Researcher: The target is the PTS sugar transporter subunit IIB from Lactobacillus, or possibly one domain of it: MKIVAVCGMGMGSSLIAKMNIDSILNEKGIEGTVENCDVGSVSGHPADWYVATQEIANNMPEEFKKRTIILHDFVNKDEMEKELSKYLF

The starting binder is: SKDDVIDKFYNNKDFKKYLDFLKKKFDDDTLEEILDDARDAGEDVLDELDDDADEDDLFIAFATAFLLTVDDYVMA

This is the structural model for those sequences.
Amino acid sequence: MKIVAVCGMGMGSSLIAKMNIDSILNEKGIEGTVENCDVGSVSGHPADWYVATQEIANNMPEEFKKRTIILHDFVNKDEMEKELSKYLF
Amino acid sequence: SKDDVIDKFYNNKDFKKYLDFLKKKFDDDTLEEILDDARDAGEDVLDELDDDADEDDLFIAFATAFLLTVDDYVMA
């Protein structure tokens, strides 16, 4: 399973998301790869799922939005885990 | 410990890759200033947390404050 965390201008927020998602997958014992990219590069990063805040998701190409999980933020690990569980486990 | 958390962050492979990007964007003196400010922000967050907090929580708190501070410079 491959997940891509998508960010806007700075790459720090998507790196935070990657670190949190890596931790969640490890805790759940789920095999997967997590990468991060900016919204302009998303077409070059094919994945099973994308994660983004609402603002960034609005800027993604329409074809990727169906597989995008909207997270309120990338720093609240418990909230992220709860939202990801609706789609991934 | 808090010092162990900071060492873990600086040795994190994803941060090291991001650092390589930052070195291309900023000269050495500017990058040193950015990293100093980011470390101070991360340490301030750790100072607000209990010493016996979970190390994973401490790591994310430090990393978050650090990386958001770096983003202020990247987006400026």

Where do they meet?

Modeller: The site runs from the target's Gly10 and Met11 loop into a helix bearing Gly12, Ser13, Leu15, Ile16, Lys18, Met19, Asn20 and Ser23, with Val75 nearby. The binder covers it with its second and fourth helices. All structures and outcomes here are computed, with nothing measured experimentally.

Researcher: The first design combines K17R and M75Q. Binder Lys17, in helix 2, has no steady target contact, while Met75, in helix 4, rests on target Met9 and Gly10. Do these swaps sacrifice predicted binding strength?

Modeller: No, predicted strength improves, and this becomes the baseline. Arg17 stays off the target, and Gln75 lies against target Met11. Binder Tyr18 gains a hydrogen bond to the target's Gly10 backbone, while binder Phe21 and Phe9 reach target Gly10 and Met19, respectively. The binder may sit better on the loop, but neither swap can take sole credit.

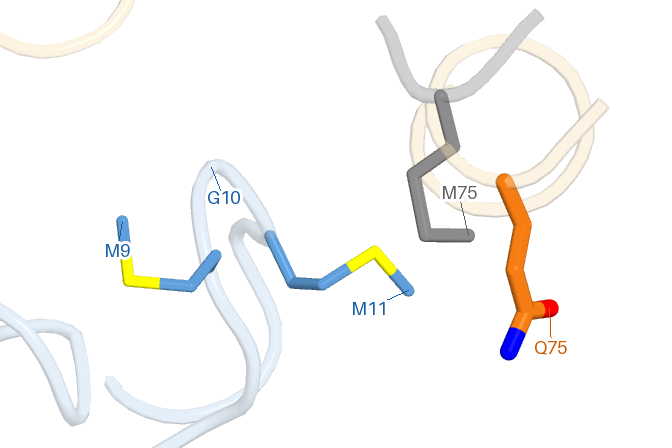
M75Q beside target Met9, Gly10 and Met11, with the old side chain gray, the new one orange and target residues blue. Only one of the repeated predictions is pictured each time, with dashes for its possible hydrogen bonds; the description keeps to bonds found in a majority of the models.

Researcher: Next are I60V and L67P, in helix 4. Ile60 grazes target Met19, Asn20 and Ser23, and Leu67 sits against target Leu15 and Ile16. I need a binder at least as good as the baseline. Does this design clear that bar?

Modeller: No, it is predicted to fall far short, and no reliable bound arrangement emerges. Proline probably disrupts the helix while removing hydrophobic contact, though its effect isn't separated from that of I60V.

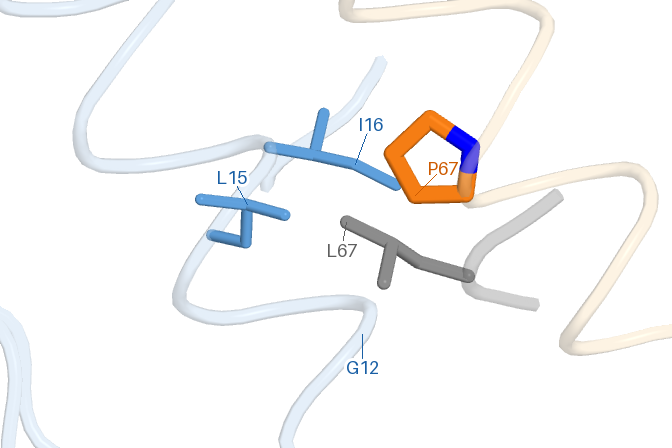
L67P with target Gly12, Leu15 and Ile16.

Researcher: Binder Phe15 brushes target Leu15, and binder Ala63 touches target Met19. Does modelled binding survive F15Y and A63N intact?

Modeller: No, it weakens in the prediction. Tyr15 has no steady contact, while Asn63 keeps Met19 and hydrogen-bonds to target Asn20. The binder shifts, and its Tyr18 loses its hydrogen bonds to the target backbone. The new bond may come at the expense of the fit at the loop.

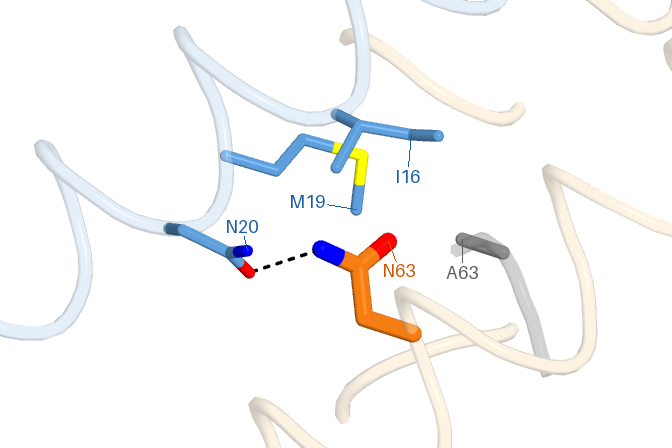
A63N with target Ile16, Met19 and Asn20.

Researcher: Binder Tyr18 lies against target Met11 and Gly12 and hydrogen-bonds to the backbone of Gly10 and Gly12. Binder Leu58 has no lasting contact. Do Y18H and L58R sacrifice predicted strength?

Modeller: No, computed strength improves, and both swaps join the baseline. His18 still touches Met11 and Gly12, without those hydrogen bonds. Arg58 stays clear of the target, and binder Ile60 settles onto target Met19. A smaller ring may suit this glycine-rich stretch, although Arg58 could also contribute.

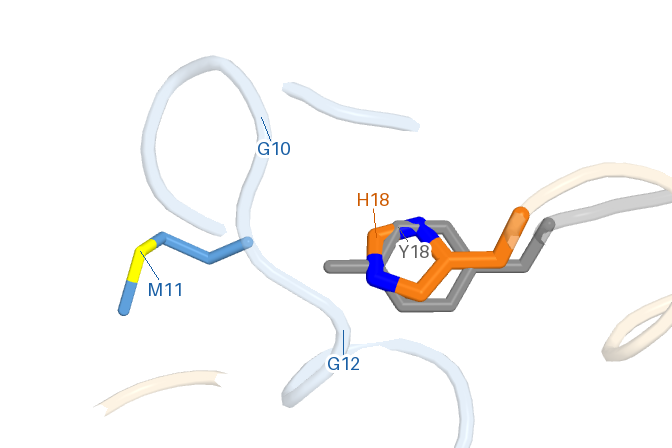
Y18H with target Gly10, Met11 and Gly12.

Researcher: Asn12, in a binder loop, skims target Leu15. Binder Asp71 touches target Met11 and hydrogen-bonds to the backbone of Gly12 and Ser13. Is a design with N12H and D71E at least as good as the baseline?

Modeller: No, its predicted binding is far weaker. His12 reaches target Met19. Glu71 keeps the Gly12 bond but loses the one to Ser13, and binder Val74 leaves target Met11. Backbone NH groups at the start of a helix welcome a carboxylate, and glutamate may be too long to position it well.

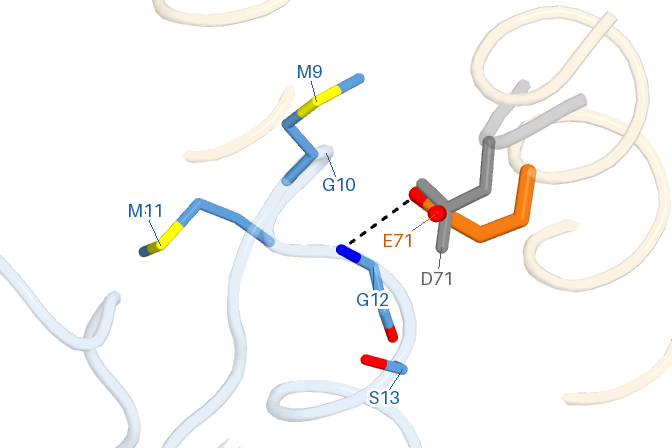
D71E with target Met11, Gly12 and Ser13.

Researcher: Binder Phe21, in helix 2, rests on target Gly10, while Asp56, in helix 4, has no steady partner. Does predicted binding come through F21M and D56Q intact?

Modeller: Yes, and it is predicted to improve, making this the baseline. Met21 only brushes target Gly10 and Asp38, while Gln56 meets target Ser23. In the starting design Asp56 lies near target Glu27, so removing its charge may ease repulsion, but the swaps aren't tested separately.

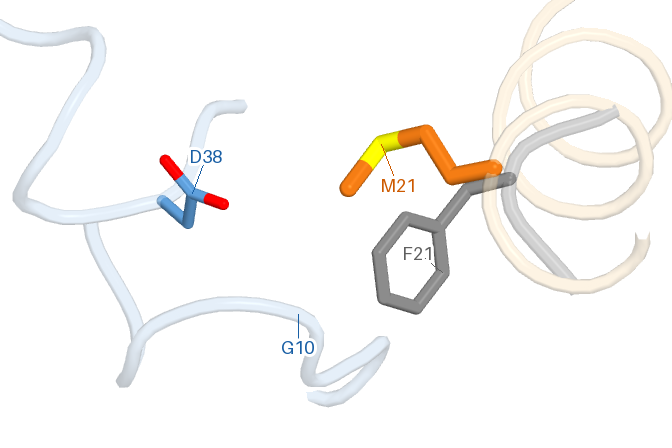
F21M with target Gly10 and Asp38.

Researcher: Binder His18 contacts target Met11 and Gly12, and binder Val74 also touches Met11. Do H18Y and V74I give up modelled strength?

Modeller: Yes, a great deal of modelled strength is lost. Tyr18 regains its backbone hydrogen bonds to target Gly10 and Gly12, and Ile74 stays on Met11. The contacts don't explain the loss.

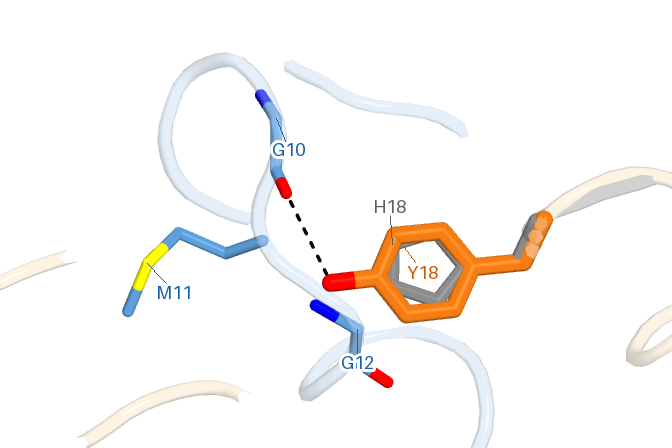
H18Y with target Gly10, Met11 and Gly12.

Researcher: Now take D71Q and Q75L. Both old residues touch target Met11, and Asp71 bonds to the target backbone at Gly12 and Ser13. Does this design meet the bar the baseline sets?

Modeller: No, the prediction puts it far below. Gln71 touches Met11 and hydrogen-bonds to Ser13 but loses the Gly12 bond. Leu75 hardly reaches Met11, and binder His18 loses contact with it. A neutral amide probably suits the start of the target helix less than aspartate does, though Q75L may share the blame.

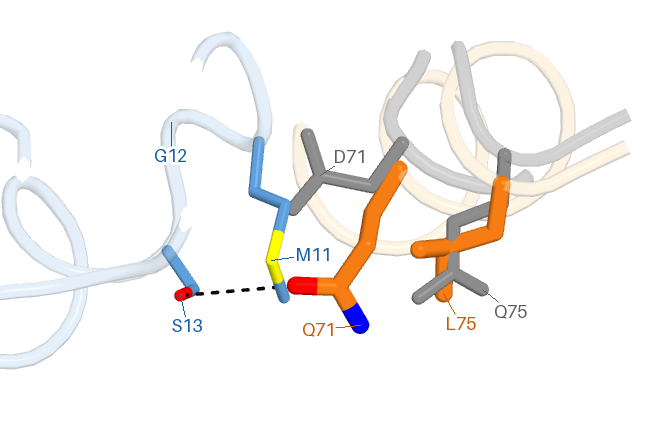
D71Q and Q75L with target Met11, Gly12 and Ser13.

Researcher: What about H18Y alone, replacing the histidine that lies on target Met11 and Gly12? Does computed binding survive intact?

Modeller: No, computed binding weakens, even though Tyr18 touches target Gly10, Met11 and Gly12 and bonds to both glycines' backbones. This isolates a preference for histidine, perhaps because the extra bonds don't repay the cost of burying a hydroxyl. The drop is larger when V74I is included, suggesting that isoleucine does harm of its own.

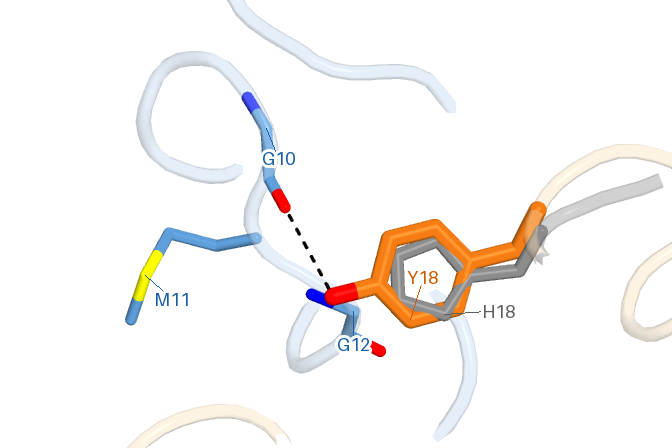
H18Y beside target Gly10, Met11 and Gly12.

Researcher: Binder Ile34, in helix 3, makes no regular target contact, and Gln75 leans on target Met11. Do I34V and Q75N sacrifice expected strength?

Modeller: Yes, expected strength drops. Val34 remains off the target and Asn75 still touches Met11, so the contacts offer little explanation. The shorter amide might fit less snugly, or valine might loosen the binder's own packing.

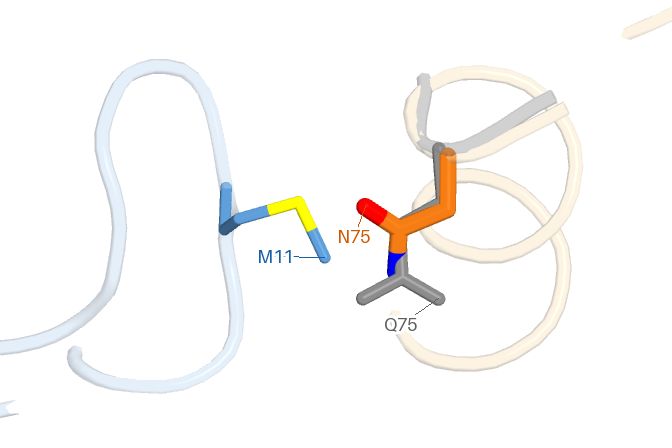
Q75N with target Met11.

Researcher: Binder Val74 sits against target Met11. Does a design with only V74T at least match the baseline?

Modeller: No, it is predicted to fall short. Thr74 keeps the contact, and binder Met21 closes onto target Gly10. Threonine is about valine's size but trades a methyl for a hydroxyl, which is probably a poorer neighbour for methionine's nonpolar side chain.

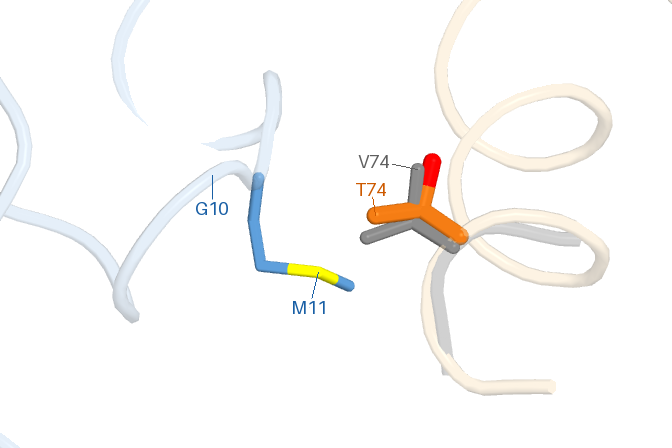
V74T with target Gly10 and Met11.

Researcher: In helix 4, Leu67 covers target Leu15 and Ile16, and Leu68 also meets Ile16. Does predicted binding withstand L67F and L68F?

Modeller: No, it weakens sharply in the model. The rings keep those contacts, with Phe67 adding target Gly12 and Phe68 adding target Val75. However, binder His18 loses Gly12 and binder Thr64 loses Val75. The extra bulk seems to displace neighbours, so being hydrophobic may not be enough here.

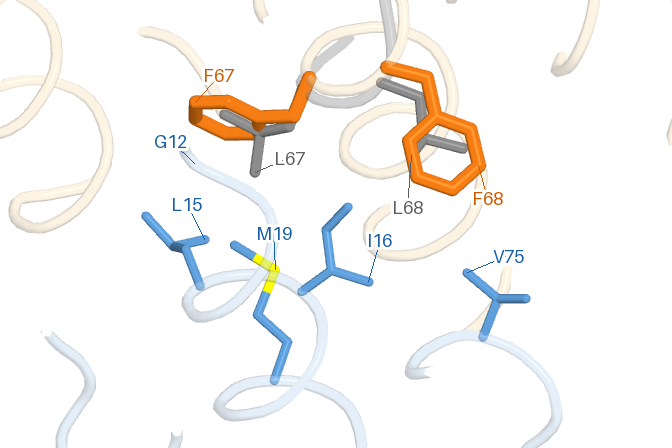
L67F and L68F with target Gly12, Leu15, Ile16, Met19 and Val75.

Researcher: Binder Phe15 lightly touches target Leu15, and binder Leu67 lies on target Leu15 and Ile16. Do F15Q and L67D cost predicted strength?

Modeller: Yes, the predicted cost is large, and the binder cannot be placed with confidence. Aspartate would put a charge against a hydrophobic patch, where shedding its water is expensive. Losing Phe15 might also unsettle the binder's fold.

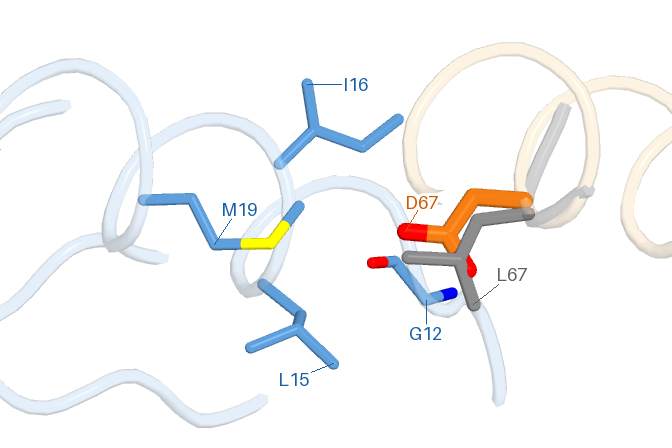
L67D, overlaid on the baseline's pose, with target Gly12, Leu15, Ile16 and Met19.

Researcher: Binder Asp14, in helix 2, touches target Leu15 and forms a salt bridge with target Lys18. Binder Leu68 rests on target Ile16. Does a design with D14S and L68F hold level with the baseline?

Modeller: No, it is predicted to fall far behind, with no dependable pose to inspect. Serine cannot form the salt bridge, and phenylalanine may crowd the area around Ile16. Either or both could be responsible.

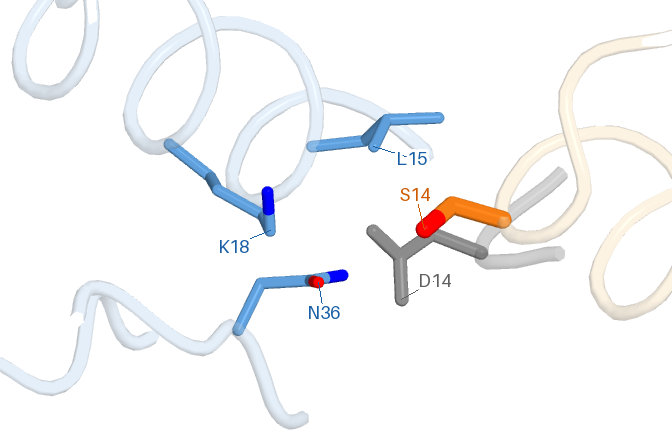
D14S with target Leu15, Lys18 and Asn36.

Researcher: Binder Phe59, in helix 4, lies against target Met19. Does modelled binding survive F59L intact?

Modeller: Yes, and modelled binding improves, so the swap enters the baseline. Leu59 keeps the Met19 contact, and neighbouring Ile60 now rests on target Asn20. The smaller side chain may let the helices sit closer while still giving methionine a nonpolar partner.

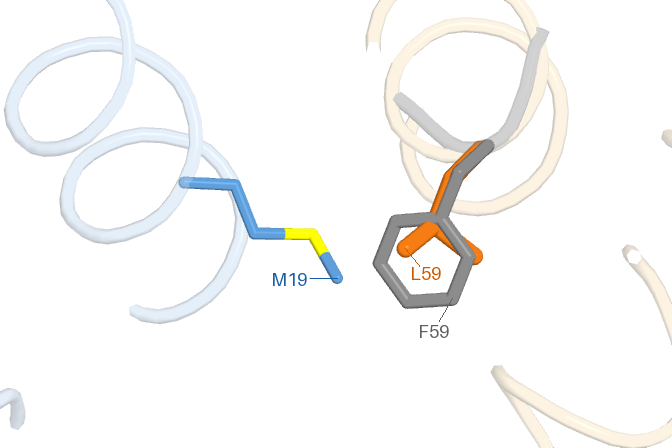
F59L with target Met19.

Researcher: Binder Asn12 just reaches target Leu15, and Val74 contacts target Met11. Do N12H and V74I sacrifice computed strength?

Modeller: Yes, computed strength falls steeply. His12 has no stable contact, Ile74 only grazes Met11, and binder Leu59 loses target Met19. Each swap also appears in an earlier design that fares badly. Isoleucine may fit poorly beside the target loop, but this pair doesn't separate their effects.

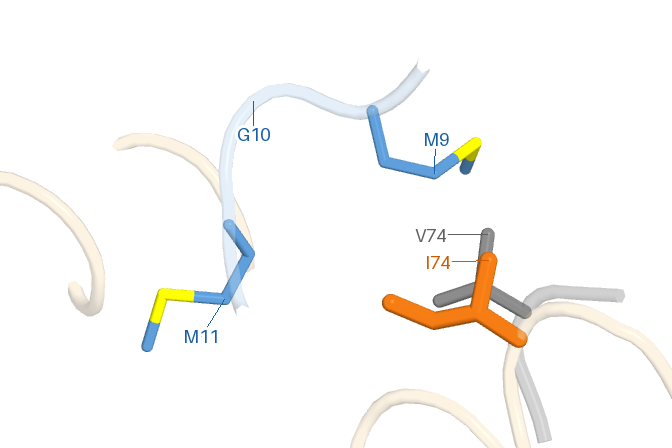
V74I with target Met9, Gly10 and Met11.

Researcher: Consider D14H and L68V. Asp14 touches target Leu15 and pairs with target Lys18, while Leu68 meets target Ile16. Is this design at least the baseline's equal?

Modeller: No, it falls far short in the prediction, and its placement on the target is uncertain. Histidine removes the negative charge facing Lys18, and valine may be too short for Ile16, besides favoring helices less than leucine. The baseline stands.

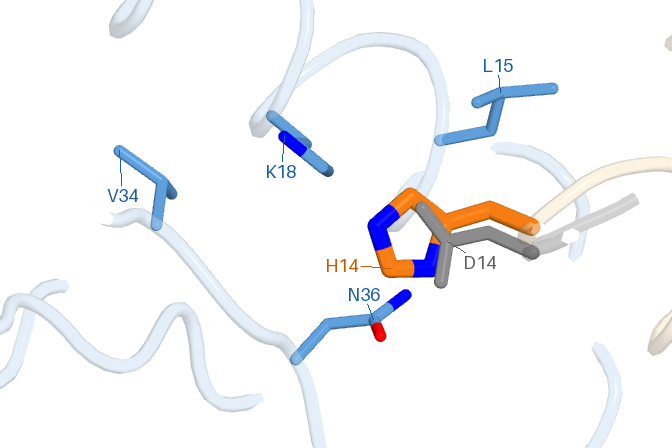
D14H with target Leu15, Lys18, Val34 and Asn36.

Researcher: Which design is best overall?

Modeller: The one carrying K17R, Y18H, F21M, D56Q, L58R, F59L and M75Q. It is predicted to bind far better than the start, with a confidently modelled interface. Its sequence is: SKDDVIDKFYNNKDFKRHLDMLKKKFDDDTLEEILDDARDAGEDVLDELDDDADEQDRLIAFATAFLLTVDDYVQA

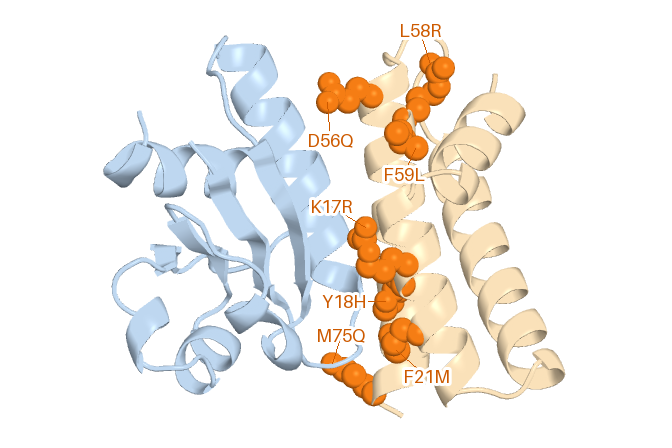
The whole final complex, with the target pale blue, the binder pale orange and side chains that differ from the start as orange spheres.

Researcher: What does this target want from a binder?

Modeller: The predictions favor a largely nonpolar face of modest bulk on helix 4. Binder Leu67, Leu68 and Thr64 cover the target's Leu15, Ile16 and Val75 patch, while binder Leu59, Ile60 and Ala63 surround target Met19. They also favor keeping binder Asp71 at the backbone of target Gly12 and Ser13, and binder Asp14 opposite target Lys18.

Single swaps support histidine over tyrosine at binder position 18, leucine over phenylalanine at 59, and valine over threonine at 74. Glutamines at 56 and 75, facing target Ser23 and Met11, have support only from paired swaps.

With the same caution about pairs, the predictions argue against proline or aspartate at binder position 67, aromatic bulk at 67 and 68, valine at 68, isoleucine at 74, and replacing Asp14 or Asp71. They seem to reward fit over added hydrogen bonds, since designs gaining such bonds at 18 or 63 still fare worse.